The target is a DsrE/DsrF-like family protein from Haloglomus.

Target sequence: MADVAIIIMAGLETEADHARLYNGLDAAVSLSESVTDNVRLVFDGAGVRWIPQLEDPDHEFHSLYREVADIAACEDCARNLGVADEVGEAEGVRILRTRDDYTSVISLVRDDYEVITY

Starting minibinder sequence: DEARASQRAVQRAFNDALRAAQARRGDRTAYIDEVRRRMREVVEENPGISRIVLEFEDVDPARDLRIRARLEPAGDEELGEVVLDADVN

Backbone model:
């Protein structure tokens, strides 16, 4: 039985983007409520811009976001999209610094994670 | 639920330890030192946890450092364990 990685790639621009974020967060939280499943929530691509939004205690999905234990963010993505400082200040978020060492999707697949992108 | 909240606190402490070690070039020793320090803080801040037992293992083929944190409860409820694999070498 594989563990699950939920990867948020949706940006912030459209209602569809917001719906994809919500569905990804909801999936991660629902899976996290199982004591036997390992769930990793990864903000990749444009999705990294959500971290500063979700870190705001007043954001409607803040509580849902805070329910997930293992949260990770792509450092290069955060830098390229101008949110590196905010992502770096988000306590409890793991920073994925190196893409060349295959710590992303390839590592997850090799470790038998089910990978679901939003 | 106390087990889930305890595991969440430990996982986030792992993530912060990794980030701190990465700021200092991702040194394995720095990561282990940060993990030990932050696990003590988790125990101090979470009265439901009496102790956290740490086990370290190198994992092939990923070449990651695996850390298993077994959470010993102060009460009767099992708190489980948290496992993190991280490339810190």

All structures and outcomes here come from computed models and their interface scores, and none has been measured in an experiment.

## Round 1: position 55

The starting design, our first reference, receives arginine in place of Glu55, a first-strand residue with no steady target contact. The result is a large predicted loss. The variant cannot be placed confidently on the target, and the contacts do not explain why.

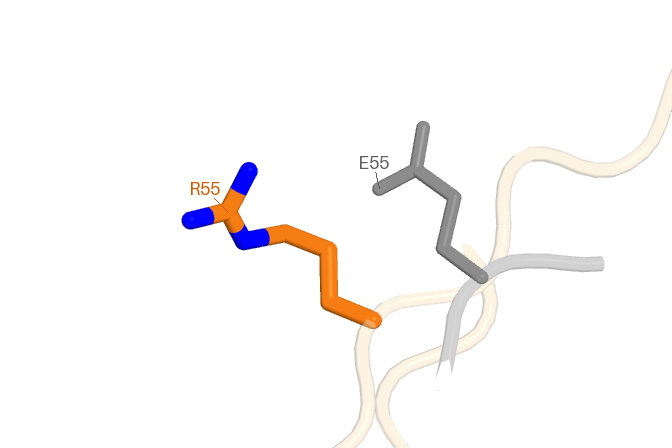
Arginine (orange) in place of binder Glu55 (gray), with no target residue, otherwise shown in blue, near enough to draw. Only one of the repeated predictions is pictured each time, with dashes for its possible hydrogen bonds; the discussion ignores those that don't recur across predictions.

## Round 2: positions 11 and 19

The binder's first helix gets phenylalanine in place of Gln11 and tyrosine in place of Arg19. Gln11 rests against target Ala69 and Asp70, while Arg19 touches target Ile95 and hydrogen-bonds to the backbone of Gly88, Ala90 and Val93. This is a far poorer predicted binder, with no reliable docked position. Either ring may fit badly, but their effects cannot be separated.

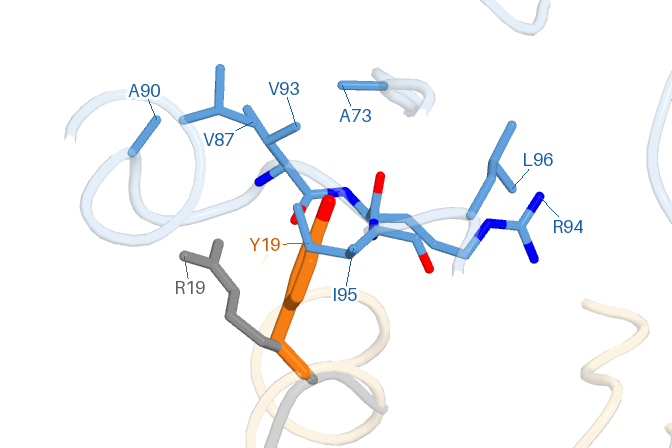
Tyrosine in place of binder Arg19, overlaid on the earlier pose near target Ala90, Val93 and Ile95.

## Round 3: position 25

Next comes glycine in place of Arg25, a binder loop residue with no lasting target contact. The change is predicted to be harmful. The binding mode becomes uncertain, for no reason evident from the contacts.

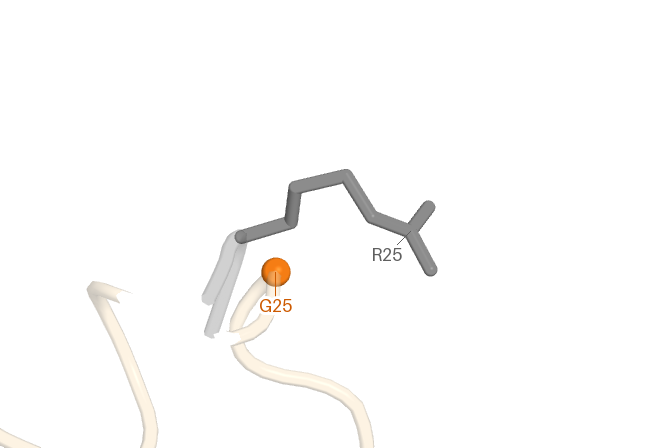
Glycine in place of binder Arg25, with no target residue close enough to show.

## Round 4: position 12

The binder takes glutamine in place of Arg12. This first-helix arginine hydrogen-bonds to the target backbone at Arg66 and Val68, and lies against Gly92 and the like-charged Arg66. The variant is far inferior by the score and has no dependable placement. Glutamine may be too short to make those backbone bonds.

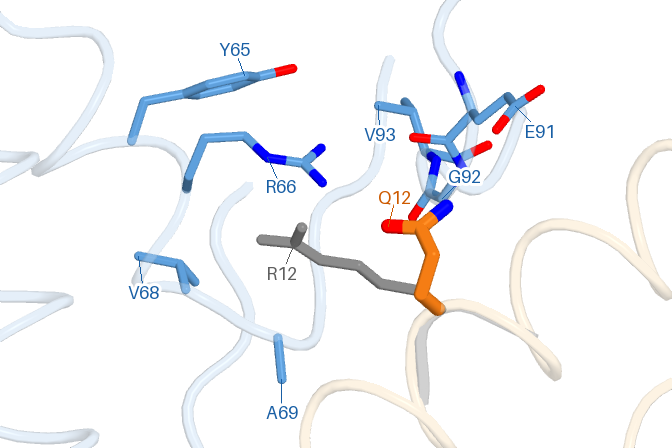
Glutamine in place of binder Arg12, overlaid on the earlier pose near target Arg66, Val68 and Gly92.

## Round 5: position 19

Now consider lysine in place of Arg19, the binder residue that touches target Ile95 and bonds to the backbone of Gly88, Ala90 and Val93. The predicted gain is large, and this design becomes the reference. Lysine keeps those contacts, and binder Asn15 gains a hydrogen bond to target Arg94. A compact ammonium group may fit among the backbone carbonyls better than arginine's broad, flat guanidinium.

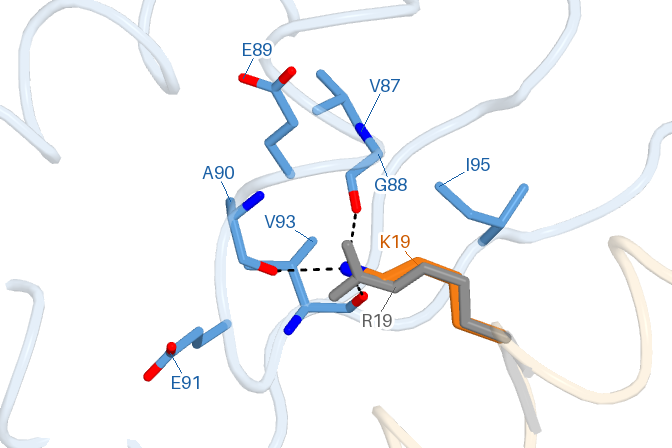
Lysine in place of binder Arg19, beside target Gly88, Ala90, Val93 and Ile95.

## Round 6: positions 8 and 12

This round puts glutamate in place of Arg8 and valine in place of Arg12. Binder Arg8 lies against target Glu67 and Ala69, and Arg12 bonds to the target backbone at Arg66 and Val68. The pair is predicted to be very harmful, and no convincing complex emerges. Valine's side chain cannot hydrogen-bond, and glutamate may repel target Glu67, so either could contribute.

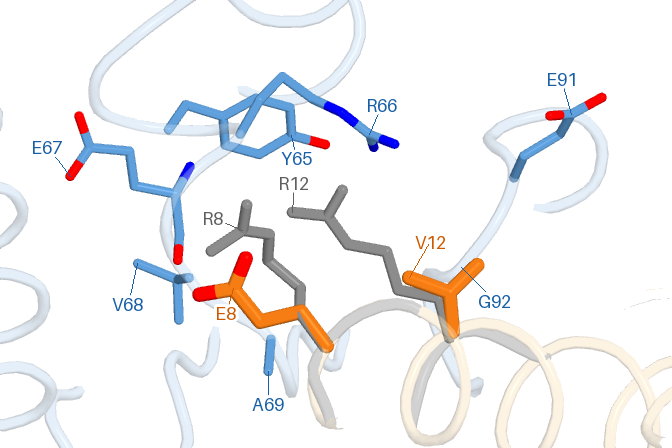
Glutamate and valine in place of binder Arg8 and Arg12, overlaid on the earlier pose near target Arg66, Glu67 and Val68.

## Round 7: position 19

Here the binder has tyrosine in place of Lys19, which bonds to the target backbone at Gly88, Ala90 and Val93 and touches Ile95. A large predicted loss follows, leaving the binder's position unresolved. A bulky, neutral ring with one hydroxyl probably cannot replace a charged group that serves several carbonyls.

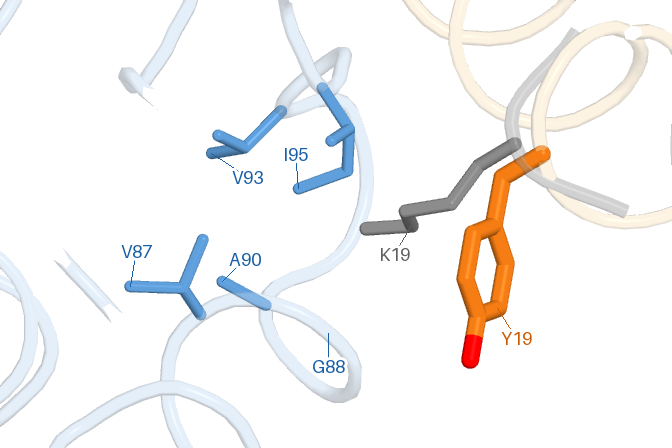
Tyrosine in place of binder Lys19, overlaid on the earlier pose near target Gly88, Ala90 and Val93.

## Round 8: positions 11 and 12

Methionine in place of Gln11 accompanies glutamine in place of Arg12. Binder Gln11 touches target Ala69 and Asp70, and Arg12 bonds to the target backbone at Arg66 and Val68. By the score, the variant is far inferior. Methionine keeps the old packing, and binder Lys19 and Leu84 now touch target Arg94, but Gln12 retains only target Gly92. The missing backbone bonds are the likely cause, though methionine may contribute.

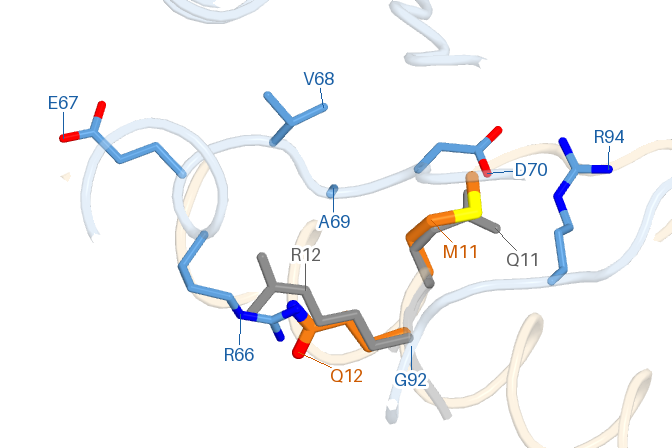
Methionine and glutamine in place of binder Gln11 and Arg12, near target Arg66, Ala69, Asp70 and Gly92.

## Round 9: positions 12 and 19

The binder receives threonine in place of Arg12 and phenylalanine in place of Lys19. Both old residues bond to target backbone, the first at Arg66 and Val68, the second at Gly88, Ala90 and Val93. The design is a much poorer predicted binder and cannot be positioned with confidence. Threonine is presumably too short, and phenylalanine's ring has no hydrogen-bond donor.

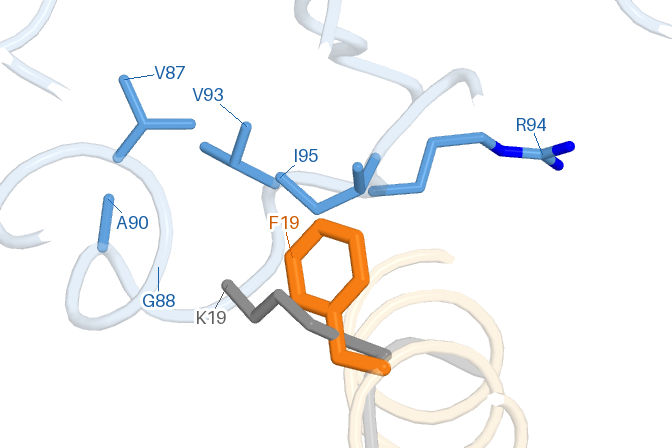
Phenylalanine in place of binder Lys19, overlaid on the earlier pose near target Gly88, Ala90 and Val93.

## Round 10: position 55

Arginine in place of Glu55 returns, now in the binder carrying Lys19, where the glutamate still has no steady target contact. The outcome is a predicted loss. Arginine makes no lasting contact either, so any cause is probably indirect.

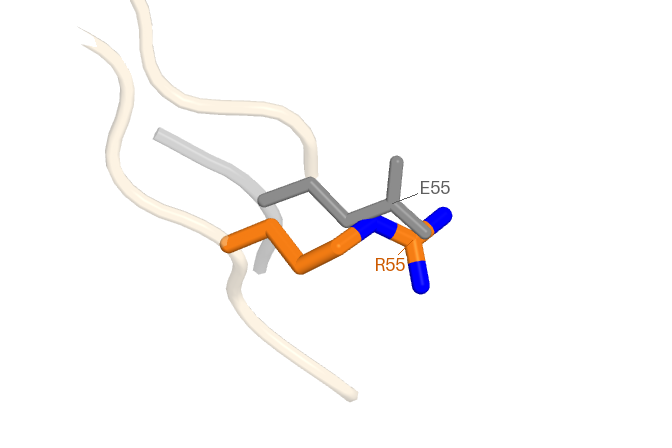
Arginine in place of binder Glu55, with no target residue within drawing range.

## Round 11: position 8

The first helix gets leucine in place of Arg8, which rests on target Glu67 and Ala69. This is predicted to be very harmful. Leucine touches the same residues, and binder Arg4 gains a bond to the target's Glu67 backbone, but binder Asn15 loses its hydrogen bond to target Asp70. Together with round 6, this suggests that the acidic surroundings favor a positive charge.

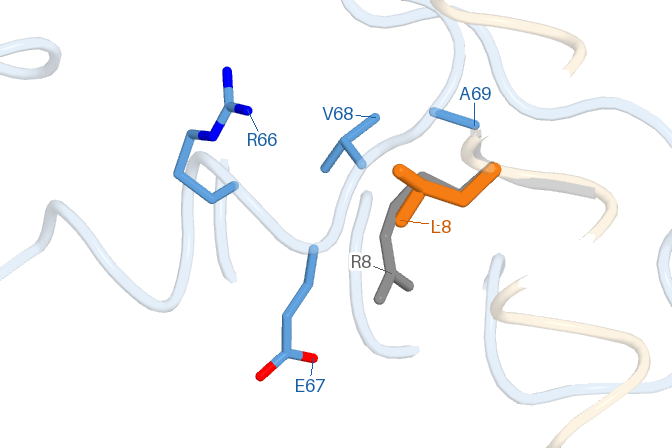
Leucine in place of binder Arg8, near target Glu67, Val68 and Ala69.

## Round 12: position 12

The change is glycine in place of Arg12, whose side chain reaches the target backbone at Arg66 and Val68. The predicted loss is large. Glycine only grazes target Ala69 and Gly92, although binder Arg4 gains a bond to the target's Glu33 backbone and binder Arg63 meets target Asp101. Lost reach is again the likely reason, and glycine may also weaken the helix.

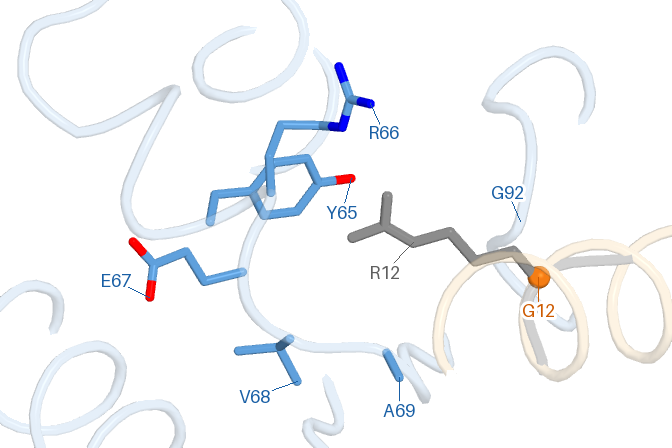
Glycine in place of binder Arg12, near target Arg66, Val68, Ala69 and Gly92.

## Round 13: position 63

A binder loop receives tryptophan in place of Arg63, which sits near the like-charged target Arg110. The change is predicted to be harmless, but brings no clear gain and is not kept. Tryptophan finds no steady partner on the target, and the repulsion it removes was probably unimportant.

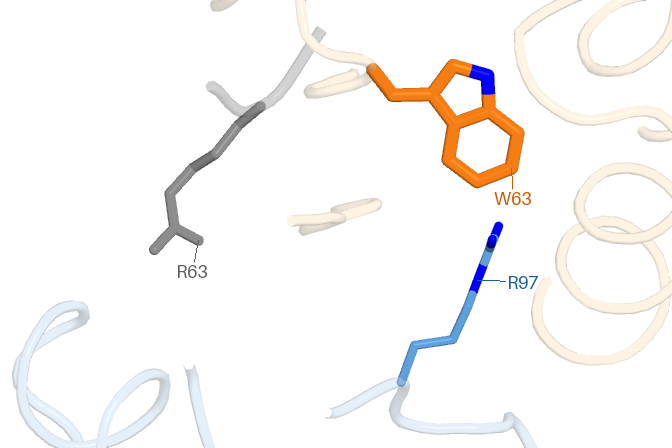
Tryptophan in place of binder Arg63 near target Arg97, with the old binder overlaid on the new pose.

## Round 14: positions 35 and 51

The binder takes isoleucine in place of Val35, in its second helix, and glutamate in place of Arg51, in its first strand. Neither old residue steadily touches the target. The variant is a better predicted binder and becomes the reference. The new residues also stay off the target, while binder Arg8 adds packing against target Val68 and binder Arg25 approaches the like-charged target Arg97. Internal packing or overall charge might be responsible, and neither change can be credited alone.

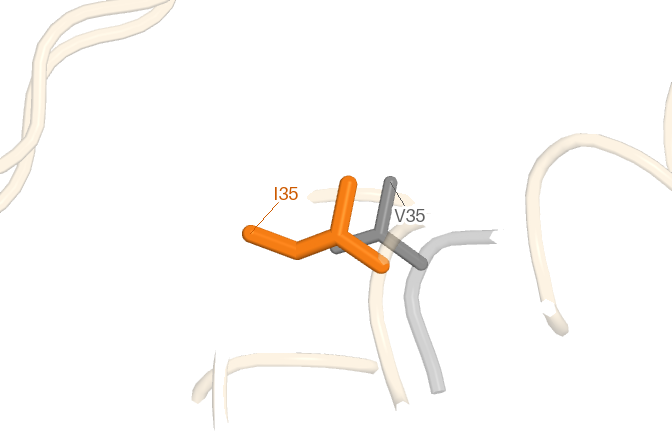
Isoleucine in place of binder Val35, with no target residue near enough to appear.

## Round 15: position 36

The second helix now has glutamate in place of Arg36, which lacks a steady target contact. The variant is about level by the score, so the reference stands. Glutamate also stays clear of the target. Binder Arg63 nears target Arg110 and binder Arg8 leaves target Val68, apparently at little cost.

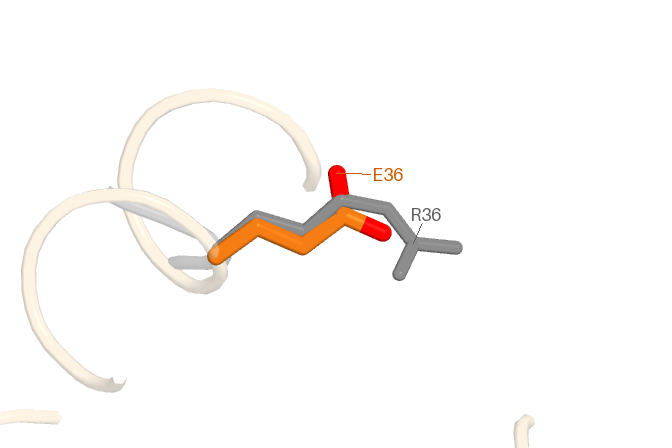
Glutamate in place of binder Arg36, with no target residue close enough to draw.

## Round 16: position 89

The binder's C-terminus gets aspartate in place of Asn89, a residue without a regular target partner. The design is a far poorer predicted binder. Aspartate just brushes target Arg97, while target Arg94 loses its hydrogen bonds to binder Asn15 and the backbone of binder Asp85. Those losses may explain the result, though how the added charge would cause them is unclear.

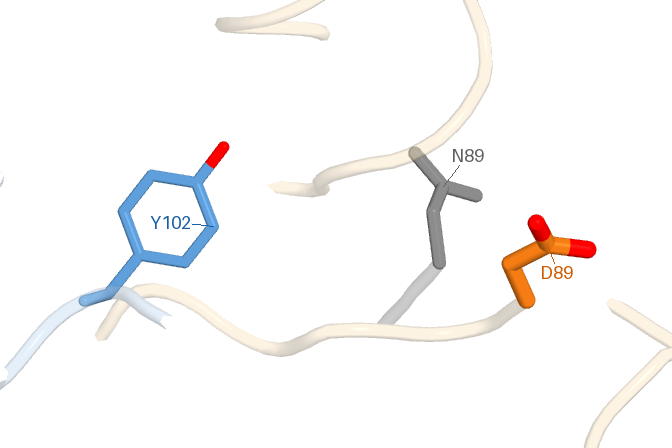
Aspartate in place of binder Asn89, near target Tyr102.

## Round 17: positions 30 and 55

Glutamate in place of Ala30, in the binder's second helix, is paired with arginine in place of Glu55. Neither old residue has a steady target contact. The pair is predicted to be harmless and is not carried forward. The new residues make no lasting contact, but binder Lys19 adds packing on target Gly88 and a bond to the Val87 backbone, and binder Gln22 bonds to the target's Ile95 backbone. The added glutamate might offset the charge of Arg55, but the reference has also changed since round 10.

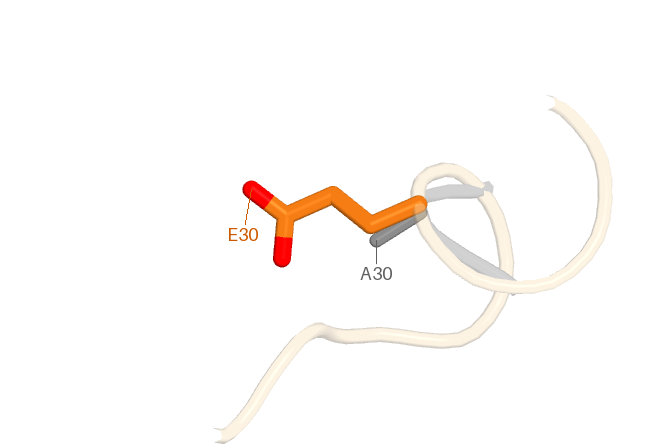
Glutamate in place of binder Ala30, with no target residue in drawing range.

## Round 18: positions 4 and 25

This round combines asparagine in place of Arg4 with glycine in place of Arg25. Binder Arg4 touches target Glu33, and binder Arg25 lies against the like-charged target Arg97. There is no clear predicted gain or loss, and the reference is unchanged. Neither new residue holds on to the target. The old contacts may be dispensable, or relief of repulsion may balance their loss.

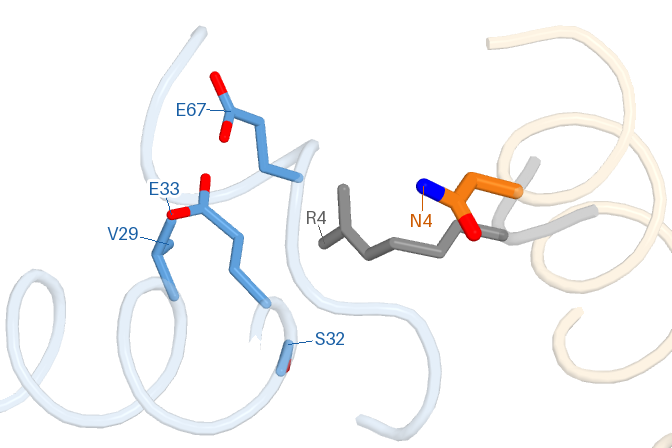
Asparagine in place of binder Arg4, near target Ser32, Glu33 and Glu67.

## Round 19: positions 11 and 13

The first helix receives lysine in place of Gln11 and leucine in place of Ala13. Gln11 rests on target Ala69 and Asp70, whereas Ala13 has no steady target contact. The variant is far inferior by the score, and its docking is uncertain. The contacts do not reveal which change is responsible.

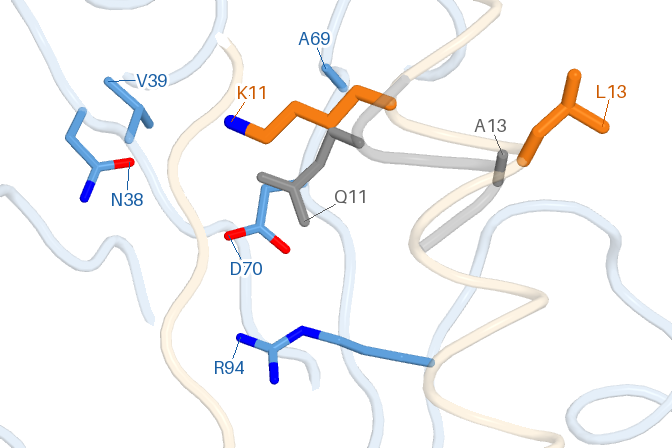
Lysine and leucine in place of binder Gln11 and Ala13, near target Asn38, Ala69, Asp70 and Arg94.

## The resulting design

The best design is the reference from round 14, a far better predicted binder than the start, with a confidently modelled interface. It carries lysine in place of Arg19, isoleucine in place of Val35 and glutamate in place of Arg51.

Final sequence: DEARASQRAVQRAFNDALKAAQARRGDRTAYIDEIRRRMREVVEENPGISEIVLEFEDVDPARDLRIRARLEPAGDEELGEVVLDADVN

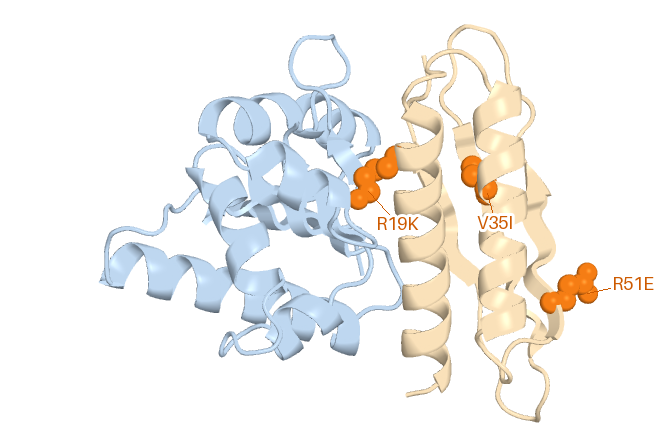
The whole final complex, with the target pale blue, the binder pale orange and the side chains that differ from the start as orange spheres.

## What this target wants from a binder

The predictions favor a helix that offers long, positively charged side chains to exposed target backbone. At binder position 19, lysine is the best residue tried for the backbone of target Gly88, Ala90 and Val93. Position 12 favors arginine, which reaches the backbone of target Arg66 and Val68 despite the nearby like charge. Position 8 also favors arginine, beside target Glu67.

Polar residues complete the modelled interface. Binder Gln11 rests on target Ala69 and Asp70, though it was never changed alone. Binder Asn15 bonds to target Asp70, Gly92 and Arg94, binder Asp16 to the target's Gly92 backbone, and the backbone of binder Asp85 to target Arg94. Their importance is inferred from contacts only.

The predictions argue against aromatic rings at binder position 19, shorter neutral residues at 12, leucine at 8 and aspartate at 89. Changes away from the interface can also help or harm, so each needs judging in the design that will carry it.